Student: The target is an N-acetyltransferase domain-containing protein from Pseudomonas, with this sequence: MRTWLTGTQITNDQTRAVIDGVLQYGRALSEAKGGVADPIACMIMENGLLIGGTTGRTEFQRLFVSYLWVDAGSRGKGLGAQTLHRLEALAIKRGCTDALIETLDDDVAKWYERCGYVSIACLPRYCGPWSRHTLLKSFAAEDCL

The starting minibinder has 65 residues: GYRYVMEVHVFIDKDEDIDKVERVVLKFVSNYTGIDIKNLKAEPEEMDDDDPNSQHVRFRVYERV

Co-folded model of the target and the binder:
């Protein structure tokens, strides 16, 4: 006999089985589509000291940019743009077609726009007074044409 | 055995000591991943770079398992 179970009839084991089934299916599908996250970083060093870097991962043929920083004493020298461009070049070699970054800072979003990123979404008051900016840079426009 | 963790590309001045760079890379990866530095290993490879005043070194980083 087949019956429908409701919230008070569902055991923890049954809930875990549903969750595990969804996660296993999603992981298998993701891997088949190039969804294995592959972390990467670019670092610039001067005199044995780390002065700038960009971190991210490639997944689904897309670079997800995580962090970008420049040492305070080295700012104003274009190191941020340099390390970002070098990370983008490495992502292109891995077969990525674009890069994605999200930020809560309006000035940072404008900085990424100067680096060739296009704002594709902005959710106002995402986190208190701060908007969430989503920005995308396409690498393979010529290859797609 | 070892498992792959991540790839770190370092852009350094010519004549920088690669062994010192490797230590910085391993400290970075340890902090970034939470893996104890004693369980990390890096394999360097020199890469071509357009800038004659710069070296590009790729470190593939692995965890002892």
């Amino acid at each position: 006999m087949r019956t429908w179970l409701t919230g008070t009839q569902i055991t923890n084991d049954q809930t875990r089985a549903v969750i595990d089934g969804v996660l296993q299916y999603g992981r298998a599908l993701s891997e088949a589509k190039g969804g294995v996250a592959d972390p990467i970083a670019c670092m610039i060093m001067e005199n044995g000291l780390l002065i700038g870097g960009t971190t991210g991962r490639t997944e689904f043929q897309r670079l997800f940019v995580s962090y970008l920083w420049v040492d305070a004493g080295s700012r104003g020298k274009g190191l941020g743009a340099q390390t970002l461009h070098r990370l983008e070049a490495l992502a292109i070699k891995r077969g990525c077609t674009d890069a994605l970054i999200e930020t809560l800072d309006d000035d940072v979003a404008k900085w990424y726009e100067r680096c060739g990123y296009v704002s594709i979404a902005c959710l106002p008051r995402y986190c208190g007074p701060w908007s969430r900016h989503t920005l995308l840079k396409s690498f393979a426009a010529e290859d797609c044409l | 055995g070892y498992r792959y963790v991540m790839e770190v590309h370092v852009f350094i001045d010519k004549d920088e000591d690669i062994d010192k760079v490797e230590r910085v890379v391993l400290k970075f990866v340890s902090n970034y991943t939470g893996i104890d530095i004693k369980n990390l290993k890096a394999e360097p490879e020199e890469m071509d770079d357009d800038d004659p005043n710069s070296q590009h070194v790729r470190f593939r980083v692995y965890e002892r398992v």

Where does it sit?

Tutor: Its first strand pairs, backbone to backbone, with the target strand running from Pro39 to Met45. Its first helix covers target Met43, Met45 and Thr55, while other binder side chains reach Arg86, Leu90 and Arg94 in a helical part of the target. All structures and outcomes here are computed predictions, not measurements.

Student: After M6W, how well does this binder bind?

Tutor: Less well, the model predicts, so the start remains the current lead. Binder Met6, on the first strand, rests against target Pro39 and Ile40. Tryptophan also reaches Ala41 and Thr55, but binder Tyr4 loses its hydrogen bond to target Asp38. The bulky ring may displace this end of the strand.

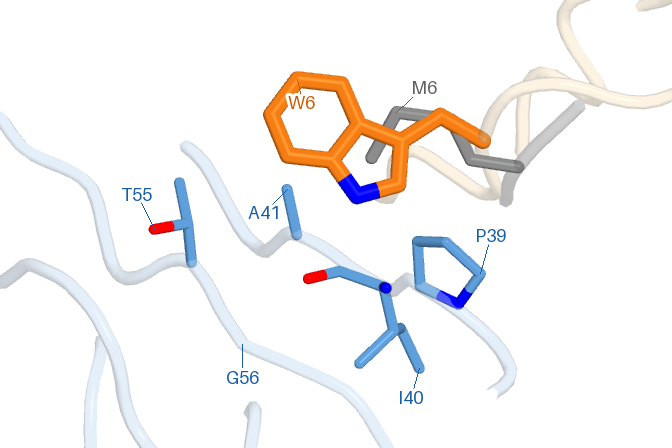
M6W near target Pro39, Ile40, Ala41 and Thr55, with the old side chain gray, the new one orange and target residues blue. Each close-up shows one of several predicted models, with close polar atoms joined by dashes; the text counts only contacts that most of the models share.

Student: Is the H9D variant tighter or looser than the current lead?

Tutor: It is predicted to be far looser. Binder His9 sits mid-strand against target Ile40 and Leu90. Aspartate keeps the backbone bonds to target Ala41 and Met43 but leaves Ile40, and binder Glu7 loses its backbone bond to Ala41. A charge probably suits these nonpolar surroundings poorly.

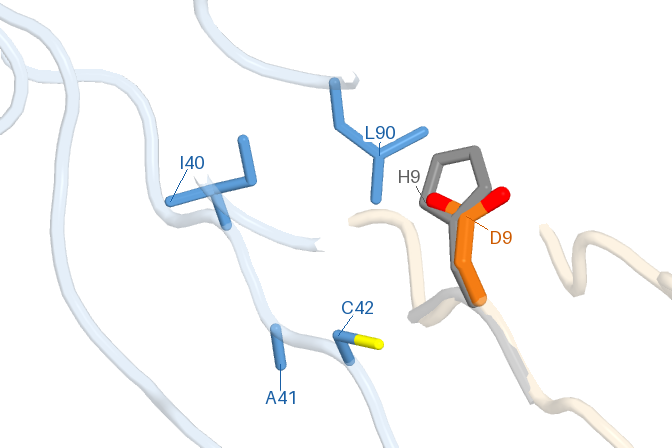
H9D beside target Ile40, Ala41, Cys42 and Leu90.

Student: Is Y32L worth pursuing for binding?

Tutor: No, it is expected to bind worse. Tyr32, on the binder's first helix, lies against target Thr55 and Tyr67, whereas leucine makes no lasting contact, perhaps for lack of reach. The salt bridge from binder Asp49 to target Arg86 also disappears.

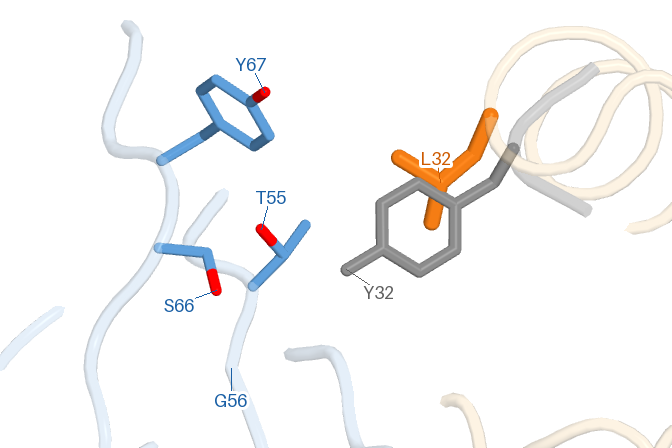
Y32L with target Thr55 and Tyr67.

Student: How does the binder fare after D49N?

Tutor: About as well as before, in the prediction. This binder loop residue gives up its charge and its salt bridge, and only grazes target Arg86. That suggests the bridge contributes little.

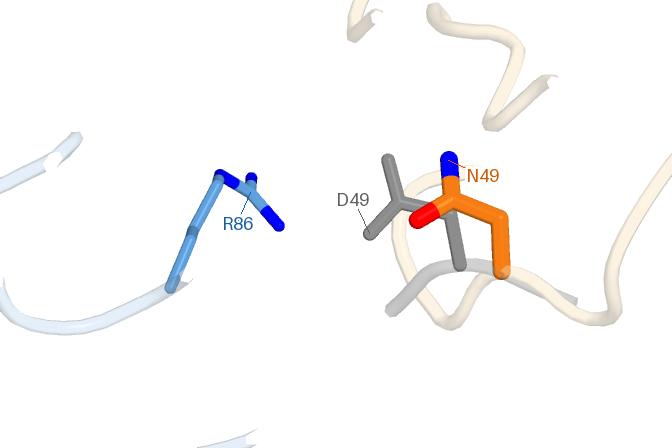
D49N near target Arg86.

Student: Does V10D tighten or loosen binding?

Tutor: It loosens predicted binding. Val10, on the binder's pairing strand, touches target Met45, while aspartate meets Met43 instead. Neither methionine can compensate a carboxylate for losing surrounding water, which may explain the penalty.

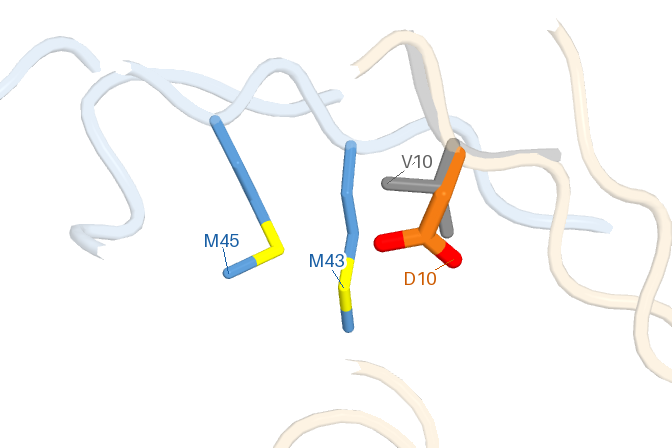
V10D with target Met43 and Met45.

Student: Is E7P/E16D worth taking further?

Tutor: No, modelled binding is far worse. Binder Glu7 has backbone bonds to target Pro39 and Ala41 and a salt bridge to Arg94; proline merely leans on Ile40. In the binder's loop, the shorter Asp16 loses Glu16's hydrogen bond to the backbone of target Gly48. Proline is the likelier culprit because it lacks the amide hydrogen used in strand pairing, but the mutations are not separated.

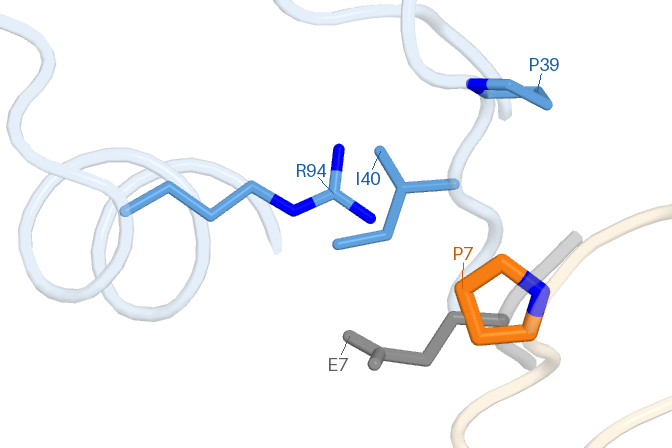
E7P with target Pro39, Ile40 and Arg94.

Student: How well does it bind after F11I/F28E?

Tutor: Less well, by prediction. At binder position 11, isoleucine keeps the strand pairing and the contact with target Arg86, but trades Cys42 for Ile44. On the binder's helix, Phe28 covers target Ala41, Met43 and Thr55, while glutamate meets Met43 and Leu50. Charge on that greasy patch looks costly, though either mutation could be responsible.

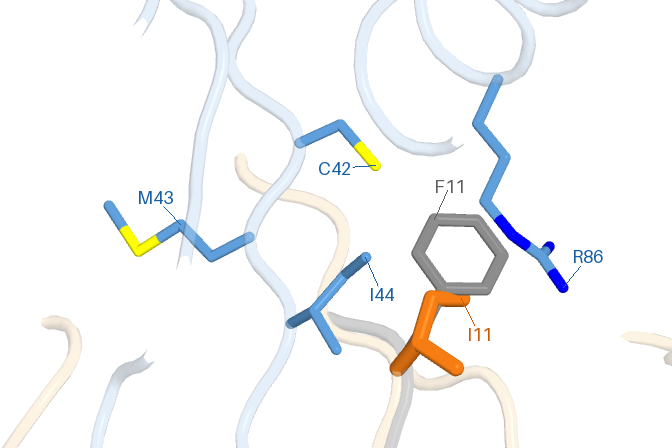
F11I among target Cys42, Met43, Ile44 and Arg86.

Student: Is F11N tighter or looser than the current lead?

Tutor: Looser, as modelled. Asparagine keeps the backbone pairing and hydrogen-bonds to target Arg86, but loses the ring's contact with Cys42, and binder Asp49 loses its salt bridge. The new polar bond apparently cannot replace a broad aromatic surface.

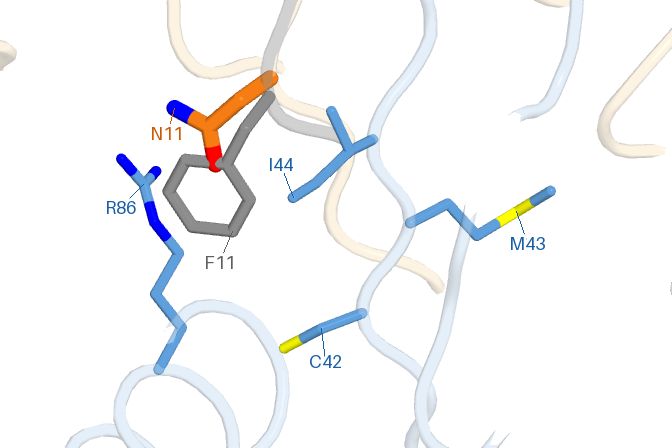
F11N among target Cys42, Met43, Ile44 and Arg86.

Student: Does E16S merit pursuing?

Tutor: Not for binding, which is predicted to be unchanged. Serine in this binder loop drops the hydrogen bond to target Gly48 and finds no stable replacement, so that bond seems dispensable.

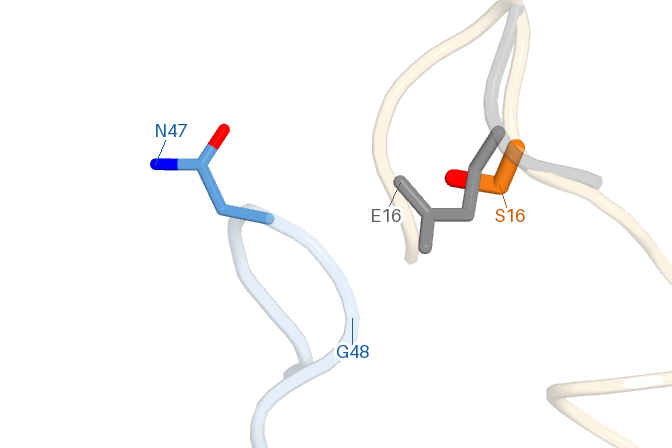
E16S near target Asn47 and Gly48.

Student: What happens to binding after H9L?

Tutor: It is expected to weaken. Leucine preserves the backbone bonds and touches target Leu90, but shifts from Ile40 to Cys42. Further along, binder Val10 and Ile12 come away from target Met45. Being nonpolar seems insufficient here; histidine's flat shape may seat the strand better.

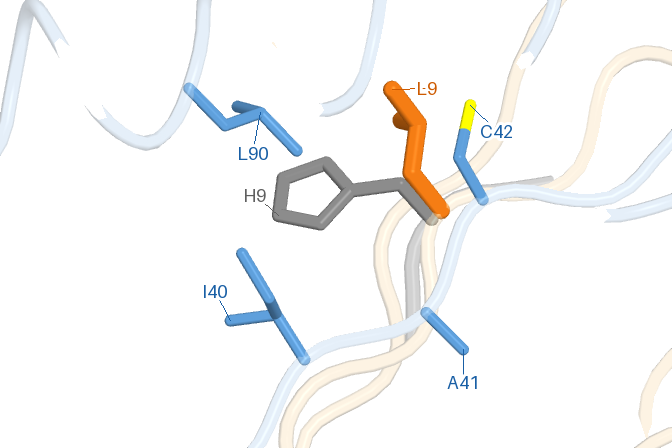
H9L beside target Ile40, Cys42 and Leu90.

Student: Is Y4H/S54E a tighter or a looser binder?

Tutor: Tighter in the prediction, and it becomes the current lead. Binder His4 only brushes target Asp38, where tyrosine makes a hydrogen bond. On the binder's third strand, Ser54 has no lasting contact, but Glu54 forms a salt bridge to target Arg86 as binder Asp49 lets go. Binder Val10 moves from target Met45 to Met43, and binder Phe11 loses its backbone bond to Met45. The new bridge may outweigh the losses, but this pair alone cannot assign credit.

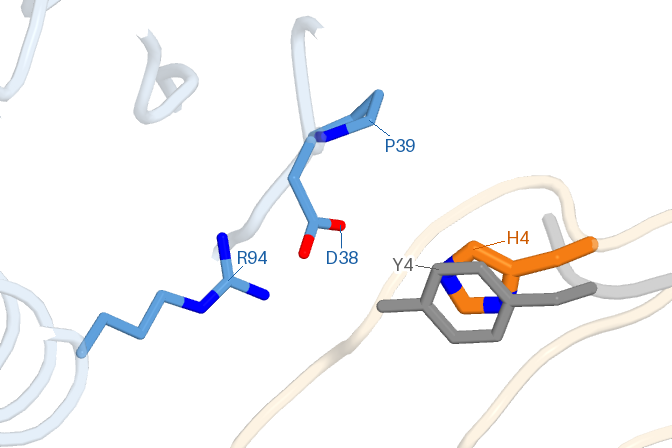
Y4H with target Asp38, Pro39 and Arg94.

Student: Is H9P worth adding to that lead?

Tutor: No, predicted binding is far worse. Histidine's packing and backbone bonds give way to a complex the model cannot place reliably. Proline cannot donate a backbone hydrogen bond, so it plausibly breaks the pairing at its center.

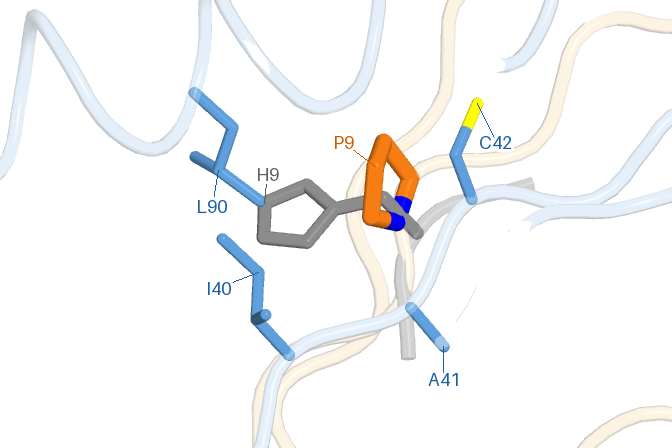
H9P with target Ile40, Ala41, Cys42 and Leu90.

Student: How well does the binder do after F28W?

Tutor: Better, the model predicts, so this variant is now the current lead. In the preceding lead, binder Phe28 lies on target Met43 and Leu50. Tryptophan keeps those and extends to Thr55, suggesting that the larger ring fills the patch more fully. Binder Phe11 regains its backbone bond to target Met45, although binder Val10 and Tyr32 lose contact with target Met43 and Tyr67, respectively.

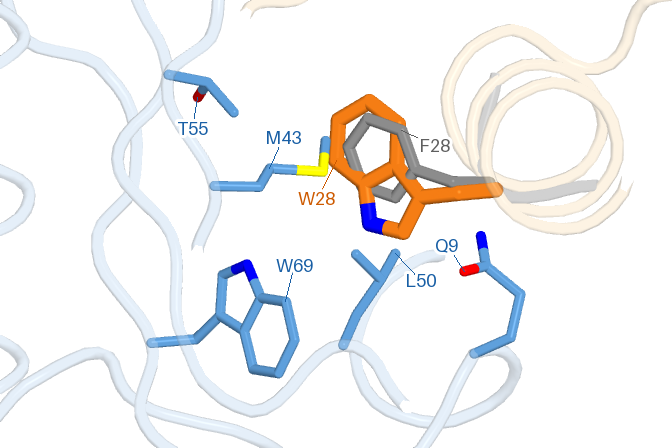
F28W, with the old binder laid onto the new pose, near target Met43, Leu50, Thr55 and Trp69.

Student: Relative to that lead, is M6Y/Y32R tighter or looser?

Tutor: Looser, as computed. Binder Tyr6 adds target Ile40 to methionine's contact with Pro39. Binder Arg32 rests on target Tyr67, giving up tyrosine's packing and hydrogen bond at Thr55. Either mutation may hurt, since other replacements at each position also fare worse.

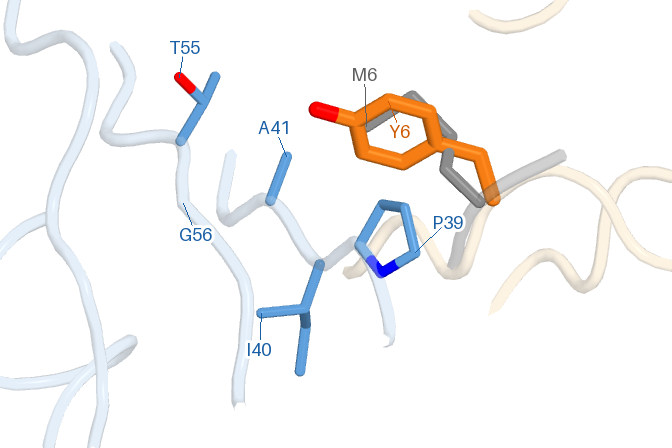
M6Y near target Pro39, Ile40, Ala41 and Thr55.

Student: Is H9D worth pursuing in this background?

Tutor: No, it is again predicted to bind far worse. Aspartate keeps its own backbone bonds but loses target Ile40. The pairing frays on either side, with binder Glu7 releasing target Pro39 and Ala41, and binder Phe11 releasing Met45. The side chain at position 9 appears to support its neighbors' pairing.

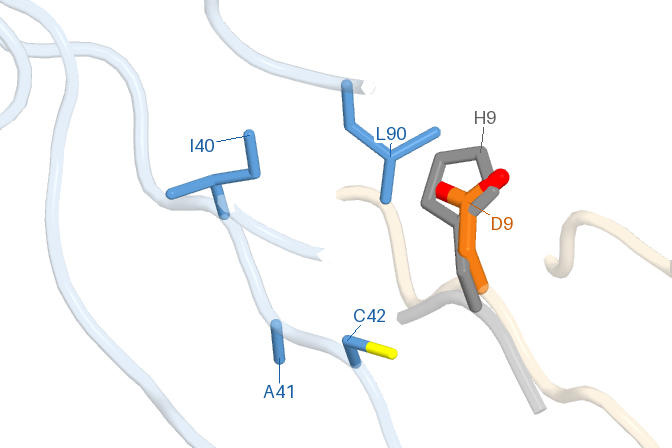
H9D among target Ile40, Ala41, Cys42 and Leu90.

Student: After F11Y, how well does it bind?

Tutor: About as well as the current lead, by prediction, so Phe11 stays. Tyrosine makes the same contacts with target Cys42 and Arg86 and the same backbone bonds, consistent with the ring being what matters. Binder His4 gains a hydrogen bond to target Asp38 without evident benefit.

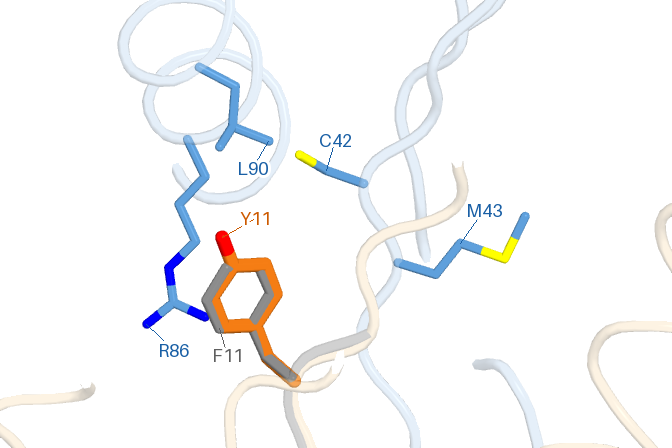
F11Y with target Cys42, Met43, Arg86 and Leu90.

Student: Does I12S make binding tighter or looser?

Tutor: Tighter, as modelled, making this the current lead. Serine, toward the end of the binder's first strand, touches target Met45 just as isoleucine does. Elsewhere, binder Glu7 now meets target Ile40, and binder Glu16 meets Met45. A smaller residue may let the binder settle closer, but its own contacts do not explain the gain.

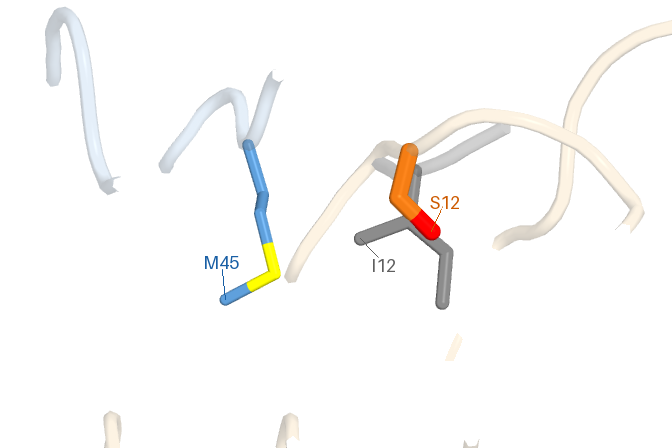
I12S beside target Met45.

Student: Is E54Q worth keeping?

Tutor: Not for binding; predicted affinity is about the same, and Glu54 stays. Glutamine turns the salt bridge with target Arg86 into a hydrogen bond, while binder Asp49 resumes its own bridge to that arginine. The binder's acidic residues may be able to cover for each other.

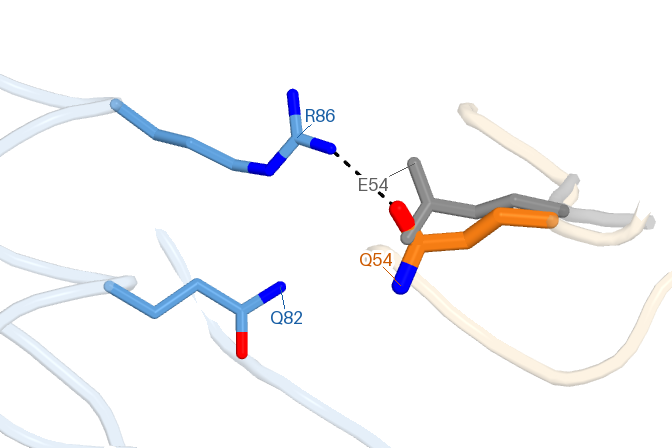
E54Q with target Gln82 and Arg86.

Student: How does binding look after N31E?

Tutor: Much as before, the model predicts, so the mutation is not carried forward. Neither asparagine nor glutamate at this position on the binder's helix has a persistent target contact, so the added charge presumably has little to act on.

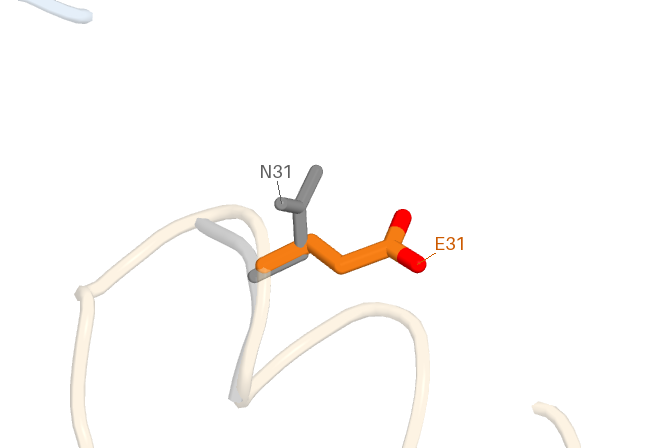
N31E, with no target residue close enough to be drawn.

Student: Which variant ranks best overall?

Tutor: Y4H/I12S/F28W/S54E, which has a confidently modelled interface and is predicted to bind far better than the start. Its sequence is: GYRHVMEVHVFSDKDEDIDKVERVVLKWVSNYTGIDIKNLKAEPEEMDDDDPNEQHVRFRVYERV

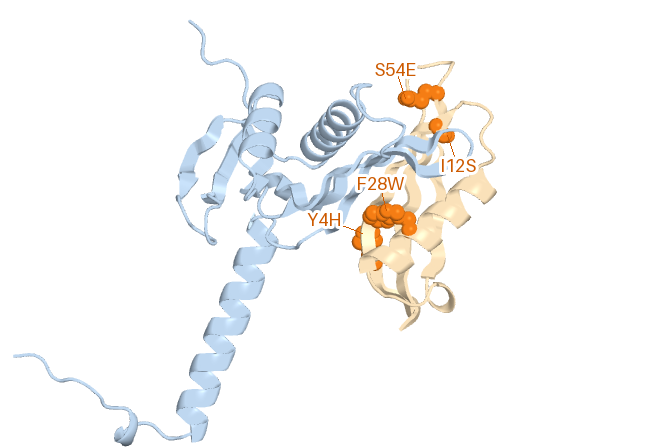
The whole final complex, with the target pale blue, the binder pale orange and the Y4H/I12S/F28W/S54E side chains as orange spheres.

Student: So what does this target want from a binder?

Tutor: The predictions favor an unbroken strand pairing, with binder Glu7, His9 and Phe11 bonded to the backbone of target Pro39, Ala41, Met43 and Met45. Histidine outranks every replacement tried at position 9, against target Ile40 and Leu90. Position 11 suits an aromatic ring, phenylalanine or tyrosine, beside target Cys42 and Arg86. Along the same binder strand, they favor methionine at 6, nonpolar valine at 10 and small serine at 12.

On the binder's helix, they favor tryptophan at 28 over target Met43, Leu50 and Thr55, and tyrosine at 32 against Thr55. An acidic partner for target Arg86 may help, though Glu54 arrives together with His4 and glutamine can replace it. Binder positions 16, 31 and 49 tolerate the single mutations tried.

The predictions argue against proline in the pairing strand, aspartate at 9 or 10, a bulky ring at 6, and giving up the aromatic rings at 11 and 32, and possibly 28.